Substitutions in a minibinder against a histidine-containing phosphotransfer protein

The target, a histidine-containing phosphotransfer protein from a seed plant: MAVSQMQQRYINFTNSLFQEGFVDEQFTQLQQLQDESNPDFVAEVVFLFFEDSDKLLADLSKTLNQEPVDFKRVDGCVHQFKGSSSSIGARRVMNTCVTFRAFCQDKNREGCLYCLQQMKQECYLVKNKLETLFQLEKQIVEAGGTVPMAE

The starting binder, 66 residues long: SKAALIRKLEEVHARAREADPVAWWYKFIKRKLPLVGGMTEDELRKTLRKWQALLRMIRRIVKEGQ

The two are predicted to dock like this:
């Protein structure tokens, strides 16, 4: 595959991520910090986000299964995750946190459990999308090309 | 100098902790800070610029999330 074809695939895929809300402009700002001195910067940051998300999702699941449920701890965890997801531009994940916090305020365990499952699904989806994005970048670089900036 | 650049990186770390000590940005900087002693002066300058940009992002996100 020619480098220009790889670059067009990357552009189209990136545009689809923005159109479907998997990422927002905060993700673009992370991409702008990546340079030759740290060519894996965005991937490292995204890896740290998902590493933390795994731990936090496990803690949320554990806390929601306790009797009684410590809704203050649940709300604190979700608030932290909202900030973390926002910081990498994971818009759909961040949006699940908003609904989750509303159920926490109502002390609605069943609503919180539903939101937790939606949050896990959205994390899985965006993780797979970003892994695909990083593979497209790798293909371009290995072919000697430059990863394009989205318009 | 290397020593001056390292002191500036330590200051960014401290300010990132103040801004949002639970965020992955702080964890990213915390994990990288022990490694800066092995960097060249050019690598330190590039790292400092990047960490200062991350700190500005952290502060903006915290402010907007209020």
């Amino acid at each position: 595959m020619a480098v220009s074809q790889m670059q067009q695939r990357y552009i189209n895929f990136t545009n689809s991520l923005f159109q479907e809300g998997f990422v927002d402009e905060q993700f673009t700002q992370l991409q702008q910090l990546q340079d030759e001195s740290n060519p894996d910067f965005v991937a490292e940051v995204v890896f740290l986000f998902f590493e933390d998300s795994d731990k936090l999702l496990a803690d949320l699941s554990k806390t929601l299964n306790q009797e009684p449920v410590d809704f203050k701890r649940v709300d604190g965890c979700v608030h932290q995750f909202k900030g973390s997801s926002s910081s990498i531009g994971a818009r759909r994940v961040m949006n699940t946190c908003v609904t989750f916090r509303a159920f926490c305020q109502d002390k609605n365990r069943e609503g919180c459990l539903y939101c937790l499952q939606q949050m896990k699904q959205e994390c899985y989806l965006v993780k797979n999308k970003l892994e695909t994005l990083f593979q497209l970048e790798k293909q371009i670089v290995e072919a000697g090309g430059t990863v394009p900036m989205a318009e | 100098s290397k020593a001056a650049l390292i002191r500036k990186l330590e200051e960014v770390h401290a300010r990132a902790r103040e801004a949002d000590p639970v965020a992955w940005w702080y964890k990213f900087i915390k994990r990288k800070l022990p490694l800066v002693g092995g960097m060249t002066e050019d690598e330190l300058r590039k790292t400092l610029r990047k960490w200062q940009a991350l700190l500005r992002m952290i502060r903006r996100i915290v402010k907007e999330g209020q």

The site was mostly helical. The target's Leu30, Leu33, Phe41, Val45, Leu48 and Phe49 offered hydrophobic surface, alongside the acidic Glu44, Glu51 and Asp52, a loop bearing Ser37 and Asn38, and a stretch from His79 to Ser87 rich in small residues. The binder engaged it mainly through its second and third helices. Every structure and outcome described here was computed, and none was measured.

The first mutant changed methionine 57 to leucine in the binder's third helix, and predicted affinity held steady. Methionine had rested against the target's Gln29 and Leu33, whereas leucine only grazed Gln26, Gln29 and Ser87. The starting binder remained the working design.

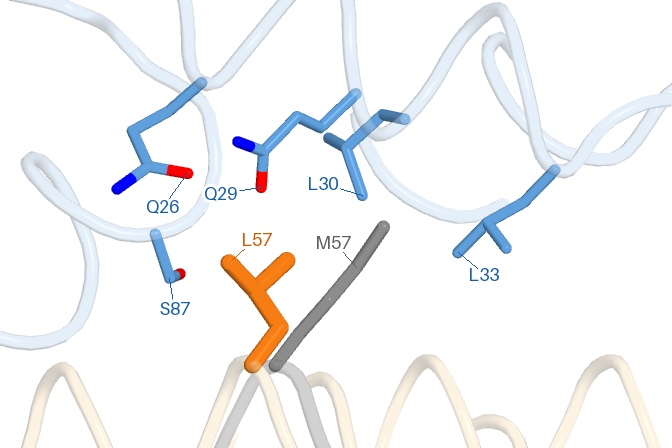
Methionine 57 to leucine near the target's Gln26, Gln29 and Leu33, with the old side chain gray, the new one orange and target residues blue. In every panel, a dashed line is a polar contact in that particular model; the text goes by what most predictions agree on, which may be fewer bonds.

Changing lysine 27 to serine in the second helix was expected to reduce affinity. Lysine had formed a salt bridge with the target's Asp52, which a short, neutral serine cannot supply. That loss may explain why the mutant could not be placed reliably on the target, and lysine stayed.

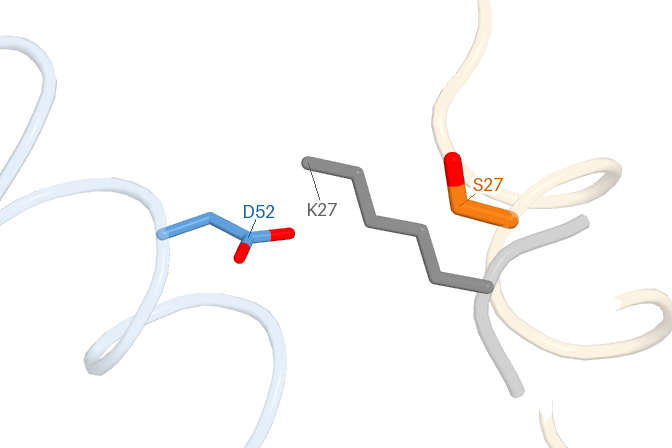
Lysine 27 to serine beside the target's Asp52.

The next mutant combined lysine 27 to arginine, lysine 46 to alanine and methionine 57 to tyrosine, and computed binding went down. The original residues had touched the target's Asp52, Ser37, and Gln29 with Leu33, respectively. No dependable complex emerged, so all three substitutions were dropped, although none could be blamed individually.

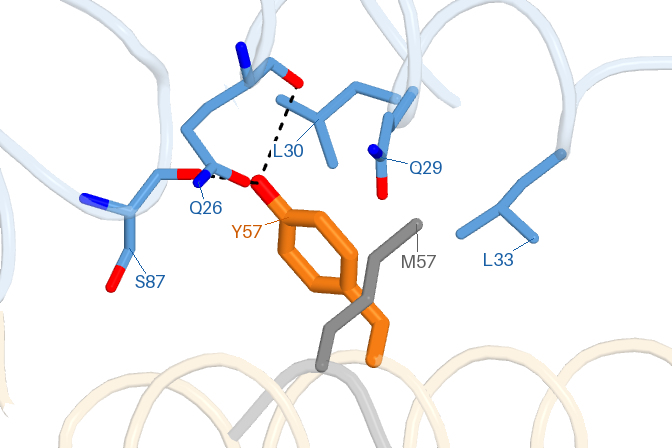
Methionine 57 to tyrosine near the target's Gln29, Leu30 and Leu33.

Methionine 57 to valine made little difference to predicted affinity and was not kept. Valine lay against the target's Gln26 and Ser87 instead of Gln29 and Leu33. Taken with the leucine result, this suggested that the position tolerated different aliphatic shapes.

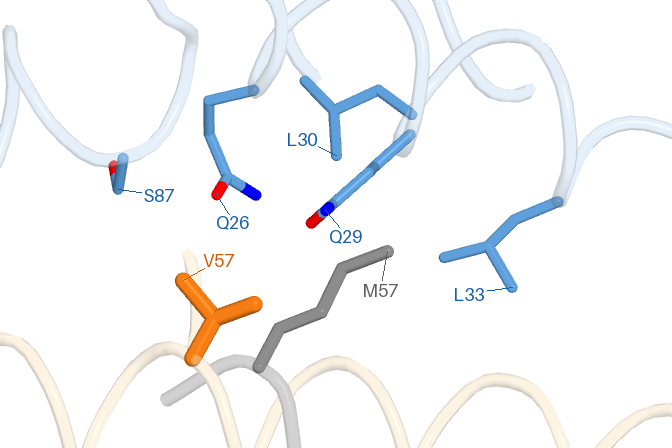
Methionine 57 to valine near the target's Gln26, Gln29, Leu33 and Ser87.

With tryptophan 24 to serine in the second helix, computed binding stayed level. Tryptophan had covered the target's Val45, Phe49 and Ile88 and hydrogen bonded to Ser87 and the backbone of Ser84. Serine met only Leu48 and Phe49, so the large ring apparently contributed less than its contacts implied. The working design was unchanged.

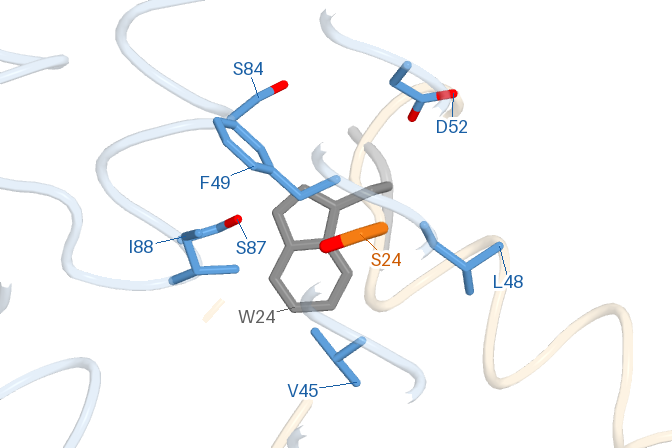
Tryptophan 24 to serine among the target's Val45, Leu48, Phe49, Ser84 and Ser87.

Leucine 54 to glutamate in the third helix brought a large predicted loss and was discarded. Leucine had nestled against the target's Leu33 and Phe41, and the mutant had no convincing bound arrangement. Burying a carboxylate against these nonpolar side chains was probably too costly.

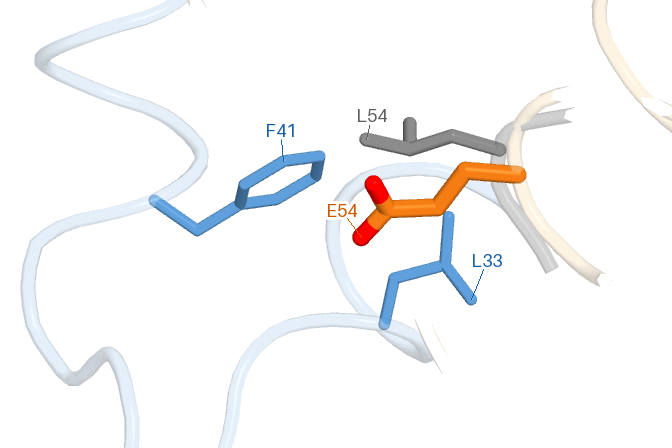
Leucine 54 to glutamate facing the target's Leu33 and Phe41.

When phenylalanine 28 was changed to tyrosine in the second helix, the modelled interface improved. The ring still touched the target's Phe41 and Leu48, traded Val45 for Glu44, and gained a hydrogen bond to Asn38. The hydroxyl plausibly added a polar attachment to the loop while preserving aromatic packing. Tyr28 entered the working design.

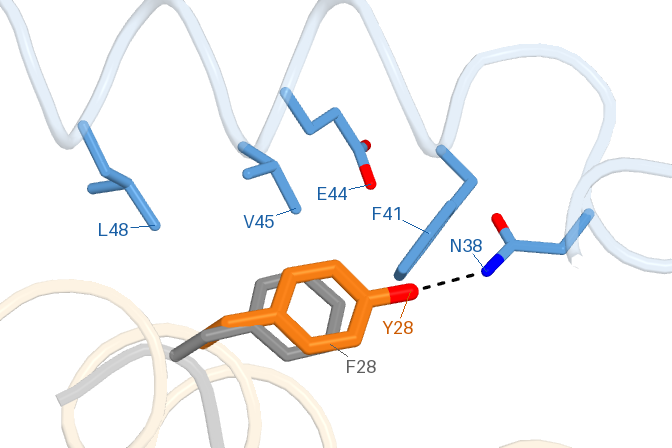
Phenylalanine 28 to tyrosine with the target's Asn38, Phe41, Glu44 and Leu48.

On that background, tryptophan 24 to threonine lowered predicted affinity and was set aside. Threonine retained only the target's Phe49, giving up the wider packing and the hydrogen bond to Ser87. Since the smaller serine had been tolerated, lost contacts alone did not explain the result.

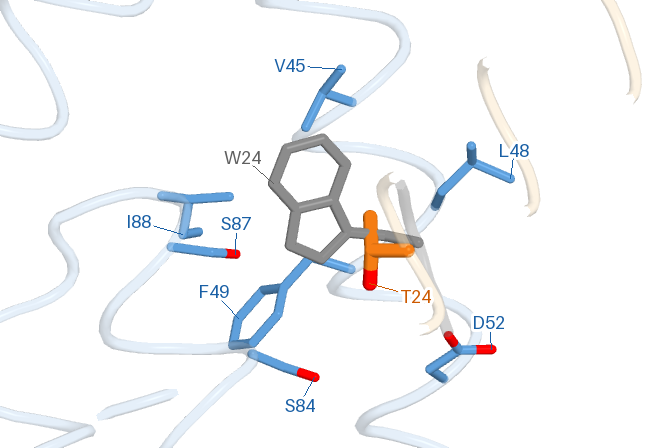
Tryptophan 24 to threonine near the target's Phe49, Ser84 and Ser87.

Tyrosine 28 to glycine sent computed binding sharply down. Glycine has no side chain to reach the target's Asn38 or cover Phe41, Glu44 and Leu48, and it may also have loosened the binder's helix. The bound structure became uncertain, and tyrosine was retained.

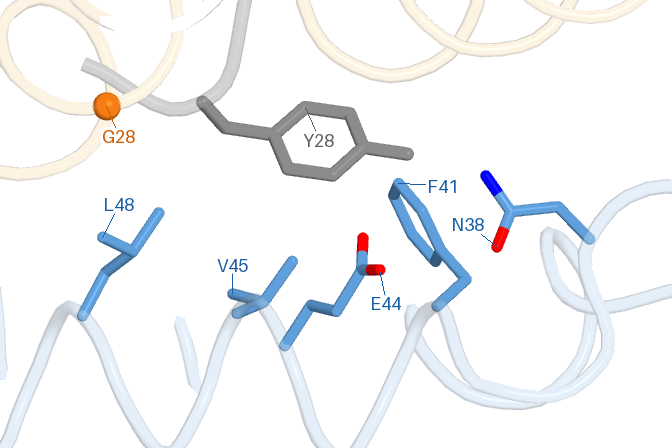
Tyrosine 28 to glycine opposite the target's Asn38, Phe41, Glu44 and Leu48.

Tryptophan 24 to lysine left predicted affinity about where it was. Lysine exchanged the ring's contacts for a salt bridge to the target's Asp52, while the binder's Lys27 lost its own bridge to that residue. One lysine seemed to stand in for the other, and the substitution was not adopted.

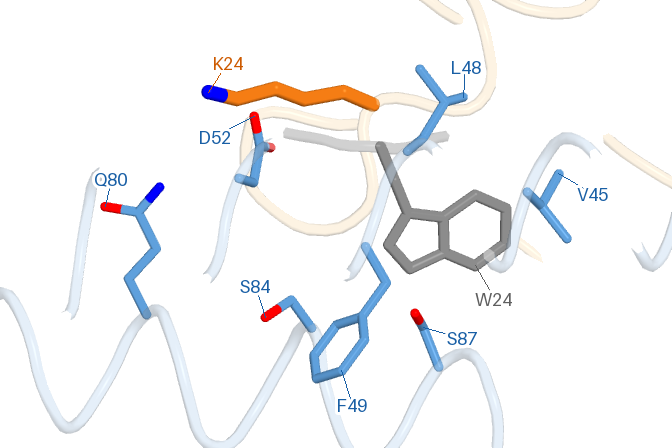
Tryptophan 24 to lysine near the target's Phe49, Asp52 and Ser87.

Lysine 46 to asparagine in the third helix produced no clear change in computed binding. A salt bridge to the target's Glu36 gave way to hydrogen bonds with Asp35 and Ser37, apparently an even trade of polar contacts. The working design kept lysine.

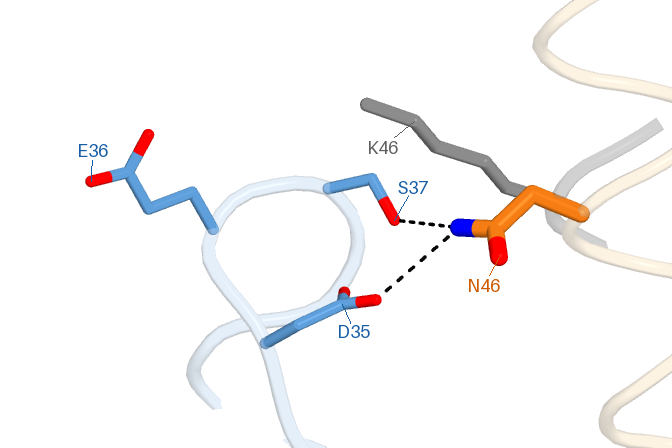
Lysine 46 to asparagine beside the target's Asp35, Glu36 and Ser37.

One helical turn along, lysine 50 to aspartate was neutral for predicted affinity and was not carried forward. Lysine had touched the target's Leu33 and paired with Asp35, whereas aspartate found no lasting partner. The binder's Lys46 took up a bridge to Asp35, which may have compensated.

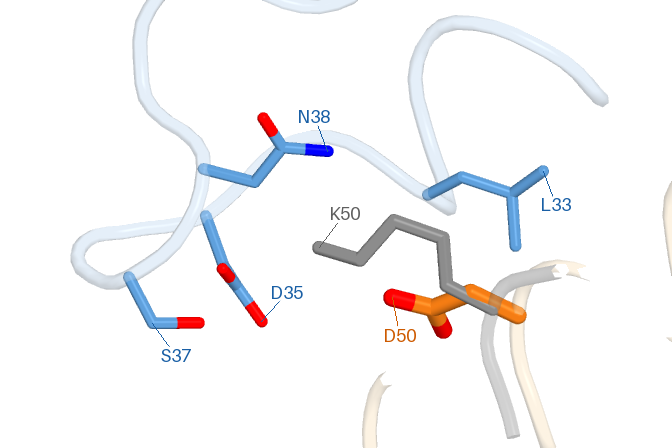
Lysine 50 to aspartate near the target's Leu33 and Asp35.

Valine 22 to histidine, tryptophan 25 to leucine and glycine 65 to leucine came together, and predicted affinity rose. In a binder loop, position 22 moved from the target's Gly83 and Ser84 to Gln80. In the second helix, position 25 shifted from the target's Ser87 to Val45. In the third, where glycine had only brushed the target's His79, leucine lay against Lys82 and Gly83. The added packing may have helped, but no substitution was tested alone. All three joined the working design.

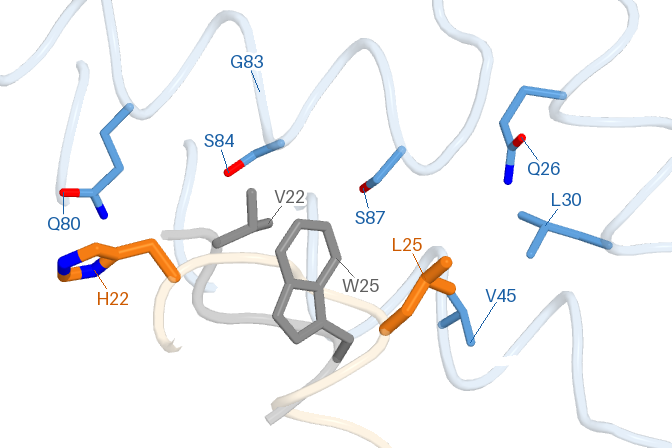
Tryptophan 25 to leucine and valine 22 to histidine near the target's Val45, Gln80, Gly83 and Ser87.

Lysine 50 to valine gave a large predicted gain and was kept. Valine gave up the salt bridge to the target's Asp35 and a hydrogen bond to Ser37, and settled against Phe41. The binder's Met57 also reached the target's Leu30. Because replacing lysine with aspartate had brought no benefit, the gain probably came from compact nonpolar packing more than from removing the positive charge.

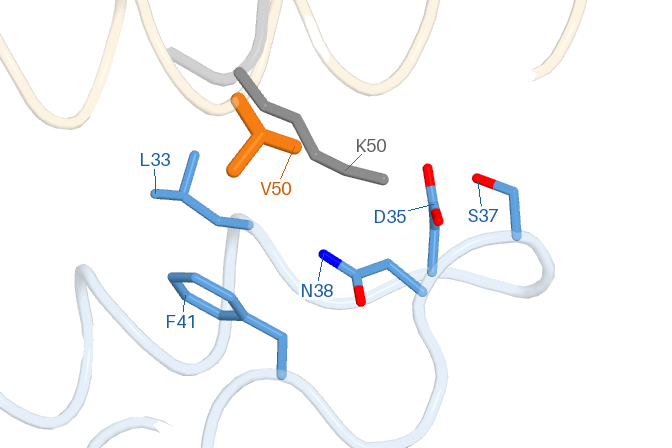
Lysine 50 to valine with the target's Asp35, Ser37 and Phe41.

On returning tyrosine 28 to phenylalanine, the modelled interface deteriorated markedly. Both rings contacted the target's Phe41, Glu44, Val45 and Leu48, but only tyrosine hydrogen bonded to Asn38. This comparison pointed to the hydroxyl as the valuable feature, and Tyr28 stayed.

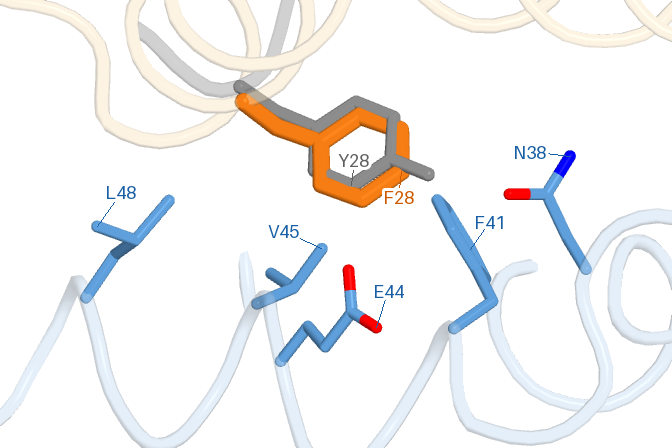
Tyrosine 28 to phenylalanine among the target's Asn38, Phe41, Glu44, Val45 and Leu48.

Arginine 31 to lysine in the second helix scarcely moved computed binding. Arginine only skimmed the target's Leu48 in this comparison and lysine made no persistent contact, so there seemed to be little to lose. Arginine remained.

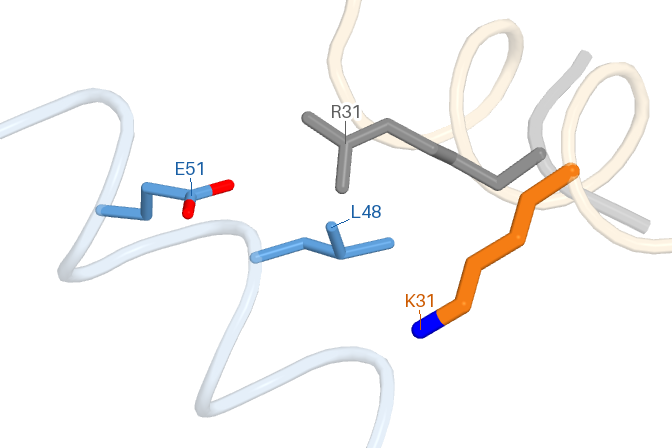
Arginine 31 to lysine near the target's Leu48 and Glu51.

Tryptophan 24 to proline was expected to enhance affinity, and it entered the working design. Tryptophan had by now been lying on the target's Gly83 and Ser84, hydrogen bonded to the backbone of Gln80. Proline sat against Phe49, Ser84 and Ser87, and the binder's Leu25 picked up contact with the target's Val45. Proline's rigid ring may have suited this spot near the start of the helix in a way that serine, threonine and lysine had not. However, the binder's Tyr28 lost its hydrogen bond to the target's Asn38, and Val50 its contact with the target's Phe41, so contacts explained the gain only partly.

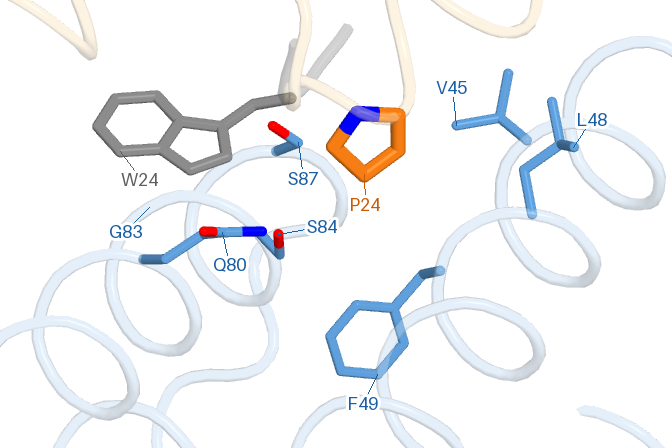
Tryptophan 24 to proline near the target's Phe49, Gln80, Ser84 and Ser87.

After arginine 31 to valine, predicted affinity was essentially unchanged. Here arginine had leaned on the target's Leu48 and formed a salt bridge with Glu51, while valine held no stable contact. The bridge appeared dispensable, perhaps because water competes for such charges, and the substitution was not retained.

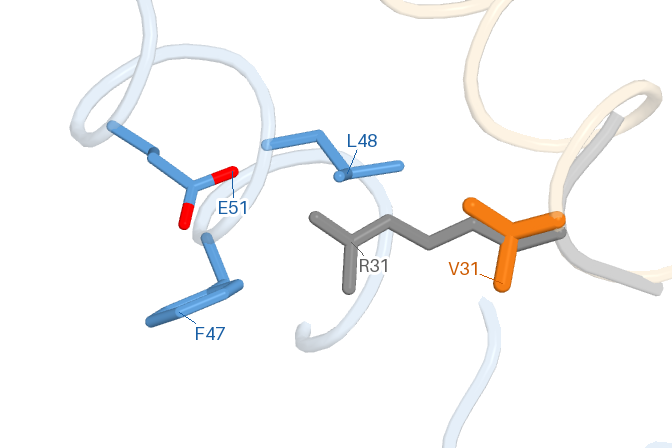
Arginine 31 to valine beside the target's Phe47, Leu48 and Glu51.

The best design overall thus carried His22, Pro24, Leu25, Tyr28, Val50 and Leu65. Its interface was confidently modelled, and its predicted affinity was far above that of the starting binder.

The final sequence: SKAALIRKLEEVHARAREADPHAPLYKYIKRKLPLVGGMTEDELRKTLRVWQALLRMIRRIVKELQ

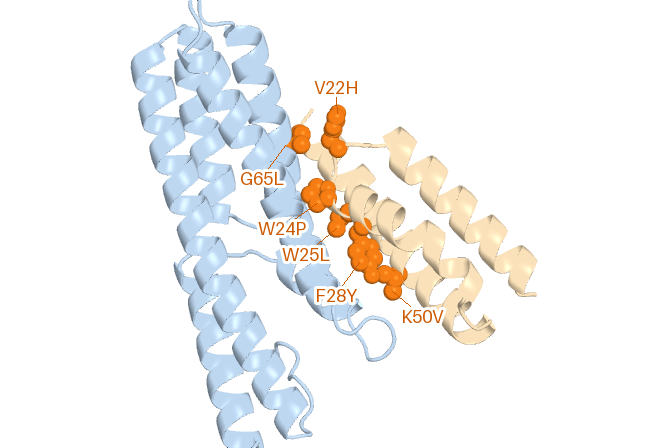
The whole final complex, with the target pale blue, the binder pale orange and side chains that differ from the start as orange spheres.

Against this target, the predictions favored a binder that covered the hydrophobic surface around the target's Leu33 and Phe41, using tyrosine at position 28, valine at 50 and leucine at 54. Both the ring and the hydroxyl of Tyr28 appeared to matter, although its hydrogen bond to the target's Asn38 was absent from the final model. They also favored lysine at 27 opposite the target's Asp52, proline at 24, and His22, Leu25 and Leu65 as a group. Binder positions 31 and 46 were permissive in the single substitutions tried, and 57 accepted leucine or valine. The predictions argued against glutamate at 54, glycine or phenylalanine at 28, serine at 27, threonine at 24, and the combination of Arg27, Ala46 and Tyr57.